The target is a signal transduction histidine kinase dimerisation/phosphoacceptor domain-containing protein from Alienimonas.

Target sequence, possibly a single domain: MSLPPASPDPDRLRQLGHDVKTYLGIVTMGLELLPALRDDPAQFDAMLAEIRSEGIAPLRELVAELAGDAAA

Starting antibody Fv, numbered sequentially along its heavy (H:) and light (L:) chains: VH: QVQLQESGPGLVAPSQSLSITCTVSGFSLSDRIVNWVRQPPGKGLEWLGMIWFAGSADYNSALKSRLSISKDNSKSQVFLKMNSLHTDDTARYYCARTLLYALGYWGQGTTLTVSS VL: DIVLTQSPASLSASVGETVTITCRASGNVKNKLAWYQQKQGKSPQLLVYYANRLADGVPSRFSGSGSGTQYSLKINSLQPEDFGSYYCQHLFSTPYTFGGGTKLEIK

Predicted complex (target, then binder):
């Protein structure tokens, strides 16, 4: 486990790329779906929460790692 | 108007490679996800894989070692390549666009026959 | 990989009857489940998305239901054009697998 990494690890880069596309997919497809759920507040709120917790939040964590952010 | 159209070789010999092209119109490949699905004669639908906005792909687990999906956004084309063909790969091959967590738009499909 | 088990595999029914087709997932797909109709010789067509939402142009006699791992497609008052094959699919996580299909035939 290289933390912090001294040089790019090809396997780590592939995993990060997979994770980014997964989380971006959740955000993109979820946002496309939200207007269709407008007439059902429970489904709307559930999908919005999923976009935030399973898409946006993990993406923010990945961006912080890639930018080398230290704990502020 | 959203359209997808598959084109491929029709007939290929075993052990050769398949290349099928999906030509799309009415949307940008940089904004949408395209899937490949096949259906052997008389059988059900089998998801093969898909290509994400940024060009990386995910694949059917059983076929992953033989599949490659790529695209050219400027030509509005998505490509499916499958190596080491078997007669079991005989099927109708579809491309389909994701919409609302489903496959909302389908091409008409193209038939591939793998035969000696 | 999430496996979808669709039942029954085949079904015979008369025009005017009500039928139900089920799809059981090996893991929670969080309502990311779609239903498709495929008529002989044609491409599949989307009927239901997000478990219970009708796609545009689909007659109201079709309805989807379920959550978690158990989902159903109900067709009220069958019409002659409803005979064909039906598939469920999940889009929760790749691979986006299909159920094995249900062939609906006229009795």
């Amino acid at each position: 486990m290289s933390l912090p990494p001294a040089s790019p690890d090809p396997d780590r880069l592939r995993q990060l790329g997979h994770d980014v596309k997964t989380y971006l997919g959740i955000v993109t497809m979820g946002l496309e779906l939200l207007p269709a759920l407008r007439d059902d507040p429970a489904q709307f709120d559930a999908m919005l929460a999923e976009i935030r917790s399973e898409g946006i939040a993990p993406l923010r964590e990945l961006v912080a790692e890639l930018a080398g952010d230290a704990a502020a | 108007q959203v359209q997808l159209q598959e084109s491929g070789p029709g007939l290929v010999a075993p052990s050769q490679s398949l290349s099928i092209t999906c030509t799309v119109s009415g949307f940008s490949l940089s904004d949408r996800i395209v899937n490949w699905v096949r259906q052997p004669p008389g059988k059900g639908l089998e998801w093969l894989g898909m290509i994400w906005f940024a060009g990386s792909a995910d694949y059917n687990s059983a076929l992953k070692s033989r599949l490659s999906i790529s695209k050219d956004n400027s030509k509005s084309q998505v490509f499916l390549k499958m190596n080491s063909l078997h007669t079991d790969d005989t099927a109708r091959y579809y491309c389909a666009r994701t919409l609302l967590y489903a496959l909302g738009y389908w091409g008409q499909g193209t038939t591939l026959t793998v035969s000696s | 990989d999430i496996v979808l088990t669709q039942s029954p595999a085949s079904l015979s029914a008369s025009v005017g009857e009500t039928v139900t087709i089920t799809c059981r997932a090996s893991g929670n797909v969080k309502n990311k489940l779609a239903w498709y109709q495929q008529k002989q010789g044609k491409s599949p067509q989307l009927l239901v998305y997000y478990a219970n939402r009708l796609a545009d142009g689909v007659p109201s006699r079709f309805s989807g239901s379920g959550s978690g791992t158990q989902y159903s497609l109900k067709i009220n008052s069958l019409q002659p054009e409803d005979f064909g094959s039906y598939y469920c699919q999940h889009l929760f996580s790749t691979p986006y697998t299909f159920g094995g299909g249900t062939k609906l035939e006229i009795k």

All structures and rankings here come from computation, not from measurements of binding.

## Mutant 1

How does H:D58N/H:Y101R/L:Y50H compare with the starting design, the first reference? H:D58 grazes target H18, H:Y101 packs against target M29, L33 and M47, and L:Y50 against L33, L37 and Q43.

Result: It ranks far lower, with no reliable pose. Polar replacements for both tyrosines probably suit this largely hydrophobic patch poorly.

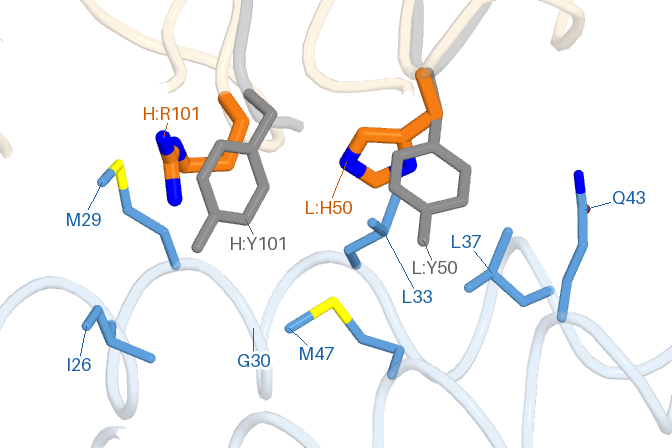
H:Y101R/L:Y50H overlaid on the reference pose near target M29, L33 and M47, with old side chains gray, new ones orange and target residues blue. Dashes in these pictures mark polar contacts in a single prediction; the text counts only contacts that most of the models share.

## Mutant 2

What does H:F53T/H:S56W/H:L99F do? In CDR-H2, H:F53 rests on target G25 and T28 and H:S56 on K21, while H:L99 in CDR-H3 brushes E32.

Result: The mutant underperforms in silico. H:W56 covers target K21 and L24, but H:T53 has no lasting contact and H:F99 still only brushes E32. The pose shifts and H:L100 loses its backbone hydrogen bond to E32, so the added bulk may not repay the losses.

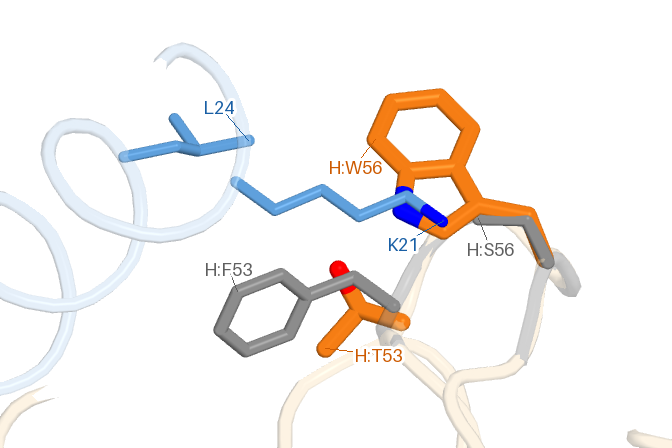
H:S56W/H:F53T near target K21 and L24, with the reference overlaid on the new pose.

## Mutant 3

Is H:S56T/H:Y101T/L:Y49F tolerated? H:S56 meets target K21, H:Y101 in CDR-H3 lies against M29, L33 and M47, and framework residue L:Y49 touches L33 and A36.

Result: It is predicted to impair binding severely, and no dependable pose emerges. Two mutations are conservative, so suspicion falls on H:T101, probably too short to replace the ring.

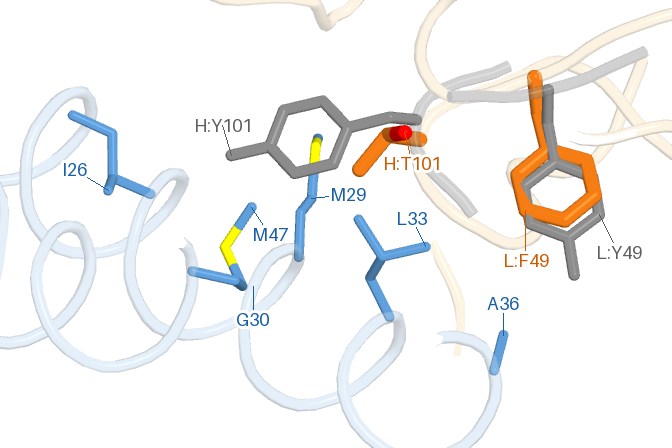
H:Y101T/L:Y49F near target M29, L33, A36 and M47.

## Mutant 4

What follows from H:T98I/L:N52S/L:F92Y? H:T98 and L:N52 only skim target M29 and Q43 respectively, and L:F92 in CDR-L3 has no stable partner.

Result: This mutant ranks higher and becomes the reference. H:I98 packs against target M29, a plausible gain from pairing two hydrophobic side chains. L:S52 hydrogen-bonds to Q43, L:Y92 grazes E54, and L:K30 gains a salt bridge to E54. Any of these could contribute.

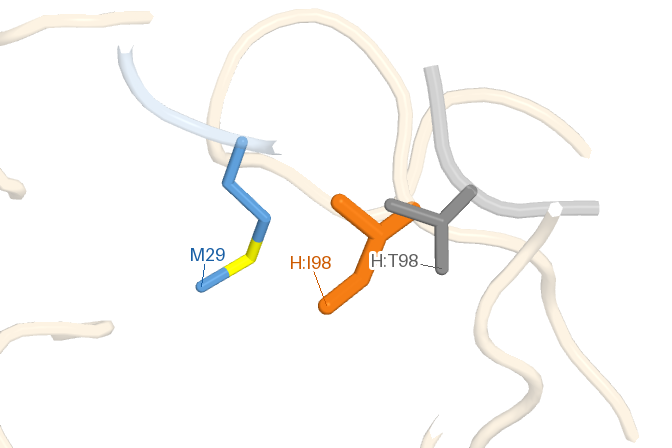
H:T98I beside target M29.

## Mutant 5

How does L:K30R/L:S93N/L:T94A fare? L:K30 in CDR-L1 lies against target E50 and pairs with E54, while neither CDR-L3 residue holds a steady contact.

Result: It underperforms badly in silico. The binder adopts a different pose, in which L:N93 hydrogen-bonds to target T22, L:R30 touches E54 without a salt bridge, and L:A94 stays unengaged. The repositioning may cost more than the new bond provides.

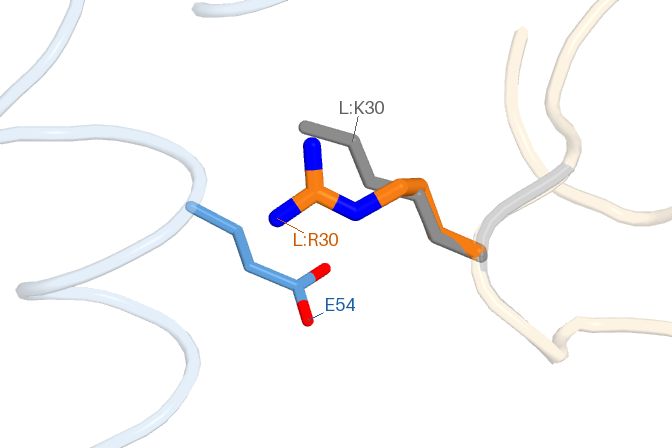
L:K30R near target E54, with the reference overlaid on the new pose.

## Mutant 6

What about the larger side chains of H:D58E/H:Y101W? H:D58 hydrogen-bonds to target H18, and H:Y101 sits against M29, G30 and L33.

Result: The pair ranks much lower. H:E58 loses that bond and barely reaches target K21. H:W101 contacts M29, L33 and M47, but the pose shifts, rearranging the CDR-H2 contacts. Tryptophan may be too bulky for the space beside G30.

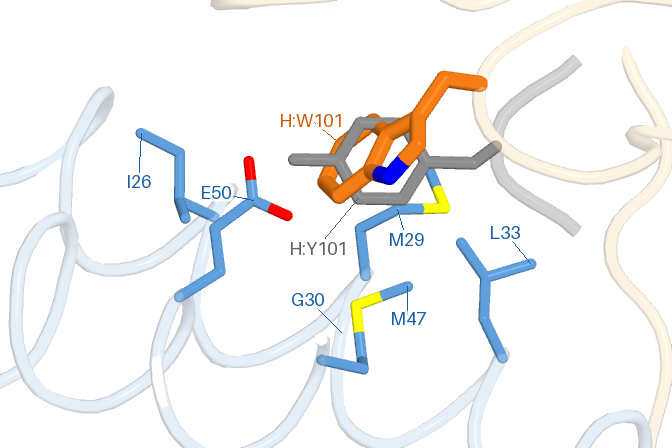
H:Y101W among target M29, G30, L33 and M47.

## Mutant 7

What is the effect of H:A54P/L:R53K? H:A54 touches target K21. L:R53 in CDR-L2 packs against L37, forms a salt bridge with D39, and hydrogen-bonds to Q43 and the A36 backbone.

Result: The combination is predicted to impair binding. H:P54 leaves target K21 and only grazes L24. L:K53 keeps L37 and pairs with D40 instead, losing both hydrogen bonds. Proline may strain CDR-H2, but the two effects are not separated.

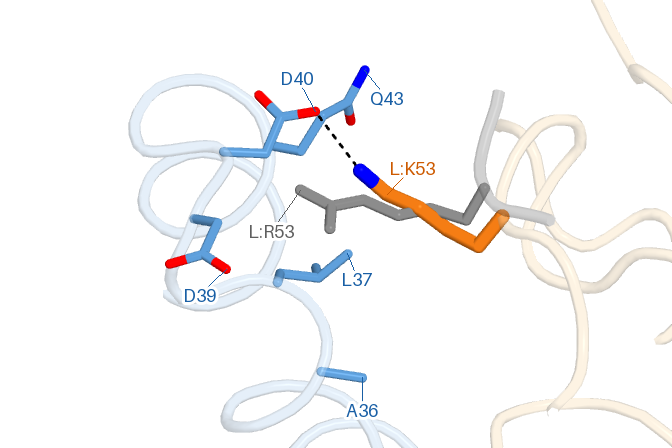
L:R53K near target A36, L37, D39, D40 and Q43.

## Mutant 8

Where does L:K30R/L:K32M/L:R53K rank? L:K30 touches target E50 and pairs with E54, and L:K32 touches M47 and pairs with E50. L:R53 engages A36, L37, D39 and Q43.

Result: It outperforms the reference in silico and replaces it. L:R30 forms salt bridges with both target E50 and E54, L:M32 packs against E50, and L:K53 pairs with D40. Elsewhere, H:D58 gains a salt bridge to K21. Arginine's broad charged group may serve both glutamates well. L:K30R and L:R53K each appeared in a lower-ranked mutant, so their company evidently matters.

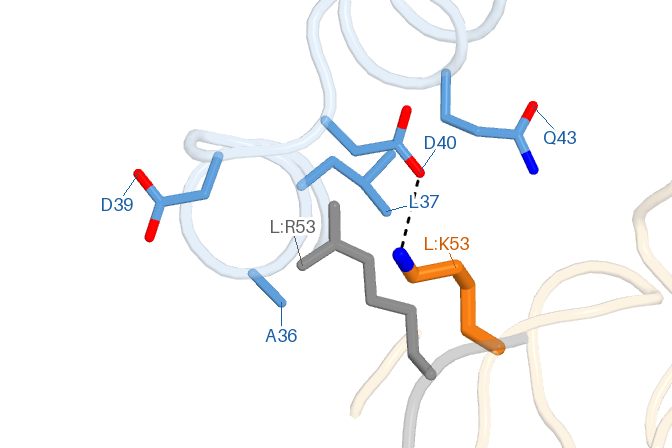
L:R53K beside target L37, D39 and D40.

## Mutant 9

What happens with H:R32H/H:F53K? H:R32 in CDR-H1 makes only glancing contact with target E32, and H:F53 rests on T28.

Result: The pair is predicted to improve binding and is carried forward as the reference. H:K53 forms a salt bridge with target E32, H:H32 has no steady partner, and H:I33 regains contact with M29. A better-placed positive charge is the likely benefit, although neither mutation is tested alone.

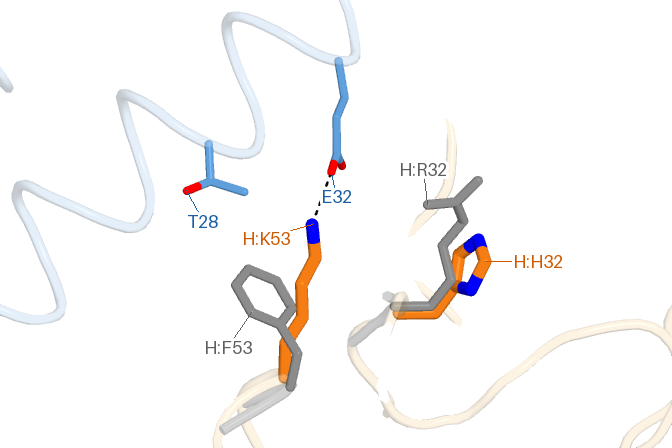
H:F53K/H:R32H near target T28 and E32.

## Mutant 10

How does H:K53A/L:R30K/L:M32K perform? H:K53 pairs with target E32, L:R30 pairs with E50 and E54, and L:M32 lies against E50.

Result: It ranks far below the reference. H:A53 offers target E32 only a backbone hydrogen bond. L:K32 takes over both E50 and E54, leaving L:K30 barely engaged. The pose shifts and H:W52 leaves K21 and G25, suggesting that these alternative salt bridges come with a poorer overall fit.

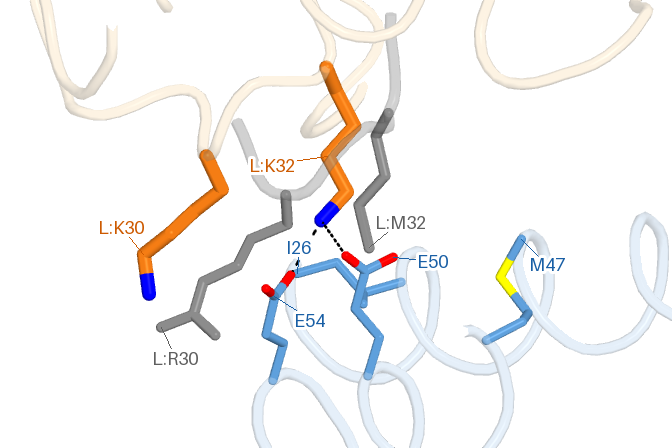
L:M32K/L:R30K near target E50 and E54.

## Mutant 11

What if L:R30K/L:M32K/L:K53R restores three starting residues? L:R30 currently bridges target E50 and E54, L:M32 touches E50, and L:K53 contacts L37 and pairs with D40.

Result: A large loss of binding is predicted. L:K32 again claims both glutamates, L:K30 merely touches target E54, and L:R53 only hydrogen-bonds to Q43. CDR-H2 slips much as in mutant 10, even with H:K53 present, which points to the shared CDR-L1 mutations.

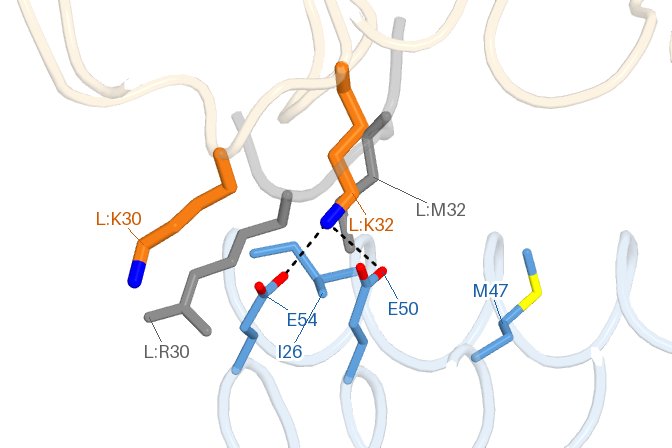
L:R30K/L:M32K beside target M47, E50 and E54.

## Mutant 12

Does L:Y50F/L:Y92M change the ranking? L:Y50 packs against target L33, L37, Q43 and M47 and hydrogen-bonds to the M47 backbone. L:Y92 lies against I26 and E54, hydrogen-bonding to the latter.

Result: The mutant ranks much lower and yields no trustworthy pose. Neither replacement has a hydroxyl, so lost hydrogen bonds are a plausible cause, as is the missing ring at L:92.

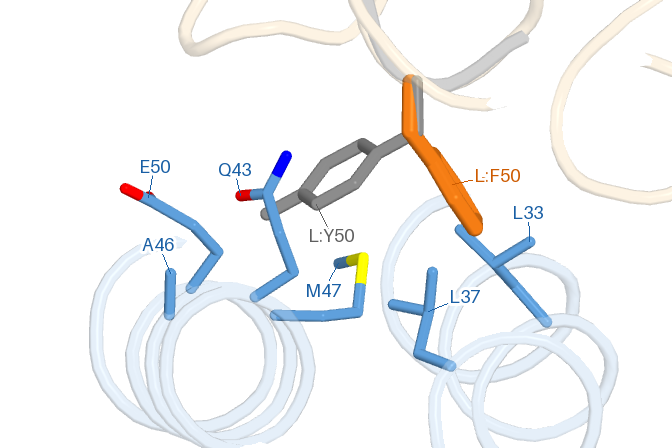
L:Y50F overlaid on the reference pose near target L33, L37, Q43 and M47.

## Mutant 13

What comes of H:Y101N/L:S52R/L:T94N? H:Y101 covers target M29, G30, L33 and M47, while L:S52 hydrogen-bonds to Q43 and L:T94 to H18.

Result: In silico, it underperforms by a wide margin. H:N101 keeps target L33 and bonds to the M29 backbone, but neither L:R52 nor L:N94 finds a stable partner. Reduced hydrophobic coverage and the lost light-chain hydrogen bonds probably add up.

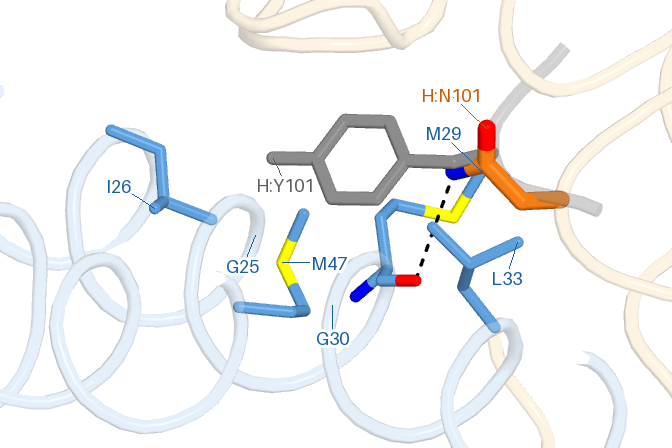
H:Y101N near target M29, G30, L33 and M47.

## Mutant 14

How is H:L100V/L:Y50R/L:Y96E predicted to behave? H:L100 packs against target L33, L:Y50 against L33, L37, Q43 and M47, and L:Y96 in CDR-L3 against M29.

Result: It ranks far lower, and the pose is uncertain. Two charged residues replace rings facing leucines and methionines, where burying a charge is likely to be costly.

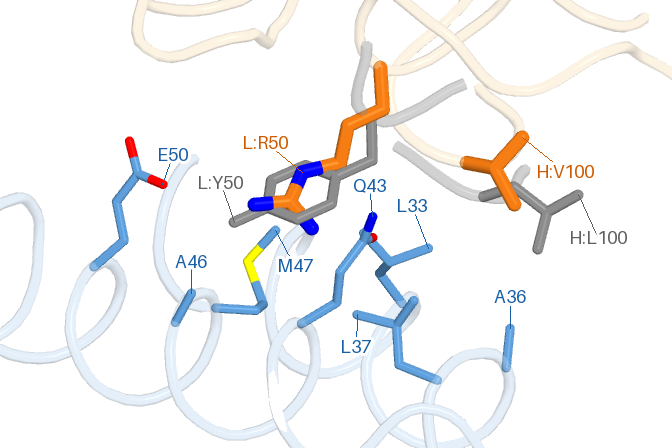
L:Y50R/H:L100V near target L33, L37, Q43 and M47.

## Mutant 15

What do the hydrophobic substitutions H:L100M/L:Y50L bring? Both original residues touch target L33, and L:Y50 also reaches L37, Q43 and M47.

Result: They are predicted to impair binding greatly. In a shifted pose, H:M100 contacts target M47 and L:L50 contacts E50, so both abandon L33. Hydrophobicity alone seems insufficient here, and shape probably matters too.

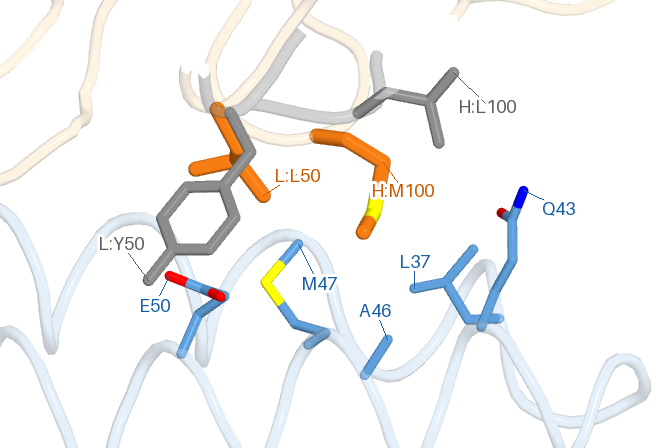
L:Y50L/H:L100M near target M47 and E50, with the reference overlaid on the new pose.

## Mutant 16

How does H:K53S/H:D58Y/L:K53R compare? The three original residues form salt bridges with target E32, K21 and D40, respectively.

Result: It falls far down the ranking, without a credible pose. Both heavy-chain replacements are neutral, so the likely cost is the removal of two charge pairs from CDR-H2.

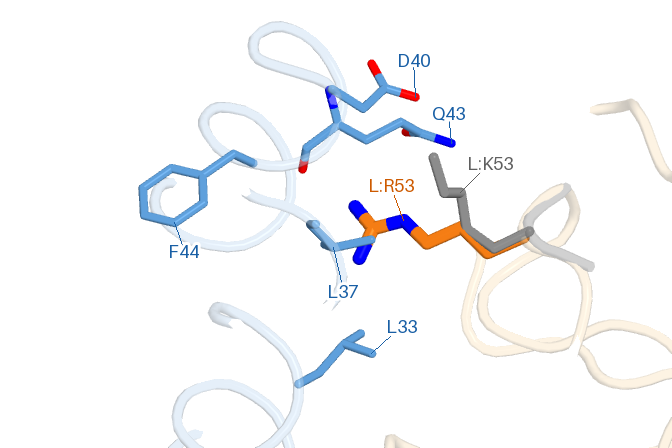
L:K53R overlaid on the reference pose near target L37, D40 and Q43.

## Mutant 17

What does L:R30K/L:Y50P do? L:R30 pairs with target E50 and E54, while L:Y50 spans L33, L37, Q43 and M47.

Result: The mutant underperforms heavily in silico, and its placement is unresolved. Proline supplies neither tyrosine's aromatic face nor its hydroxyl and may distort CDR-L2. Lysine may also bridge the glutamates less well.

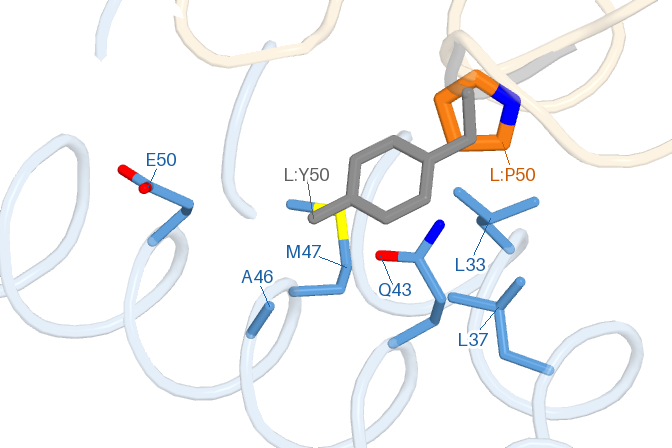
L:Y50P overlaid on the reference pose near target L33, L37, Q43 and M47.

## Mutant 18

Where does H:W52Q/L:Y50L/L:K53V land? H:W52 lies over target K21 and G25, L:Y50 contacts L33, L37, Q43 and M47, and L:K53 touches L37 and pairs with D40.

Result: It ranks well below the reference, a large drop with no convincing pose. Removing two aromatic rings and a charge probably weakens both ends of the interface.

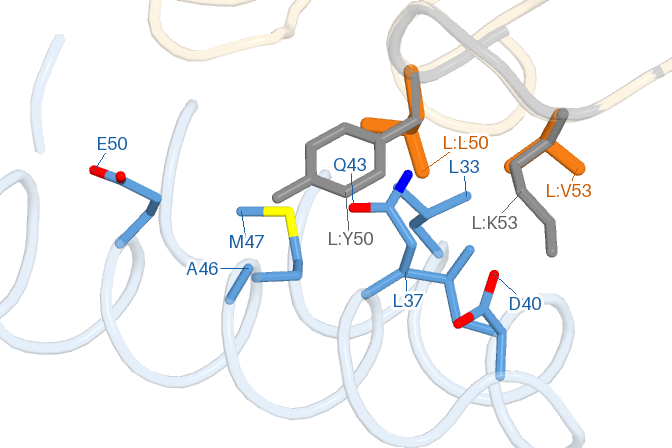
L:Y50L/L:K53V overlaid on the reference pose near target L33, L37, D40 and M47.

## What the predictions favor

Mutant 9 is the best design, ranking far above the start with a confidently predicted interface. It carries H:R32H/H:F53K/H:T98I and L:K30R/L:K32M/L:N52S/L:R53K/L:F92Y.

Its sequence: VH: QVQLQESGPGLVAPSQSLSITCTVSGFSLSDHIVNWVRQPPGKGLEWLGMIWKAGSADYNSALKSRLSISKDNSKSQVFLKMNSLHTDDTARYYCARILLYALGYWGQGTTLTVSS VL: DIVLTQSPASLSASVGETVTITCRASGNVRNMLAWYQQKQGKSPQLLVYYASKLADGVPSRFSGSGSGTQYSLKINSLQPEDFGSYYCQHLYSTPYTFGGGTKLEIK

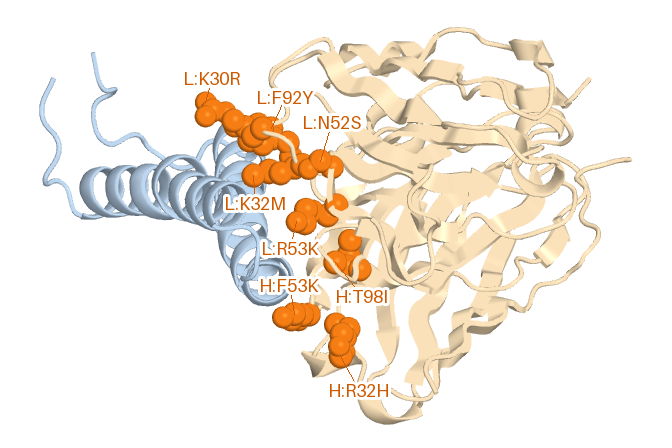
The whole final complex, with the target pale blue, the binder pale orange and side chains that differ from the start as orange spheres.

The predictions favor close hydrophobic packing on the target's helical M29, L33, L37 and M47, centered on tyrosines at H:101 and L:50. Every mutant replacing either ranks far lower, though always alongside other mutations. H:I33, H:I98 and L:Y96 add coverage of target M29, H:L100 and L:Y49 cover L33, and H:W52 lays a flat ring over G25.

Around this core, the modelled interface pairs opposite charges: H:K53 with target E32, H:D58 with K21, L:K53 with D40, and L:R30, beside a neutral L:M32, with E50 and E54. Hydroxyl-bearing L:S52, L:Y92 and L:T94 hydrogen-bond to target Q43, E54 and H18.

The predictions argue against placing charges on the hydrophobic patch, resizing the central tyrosines, stripping the CDR-H2 salt bridges, or returning both L:30 and L:32 to lysine.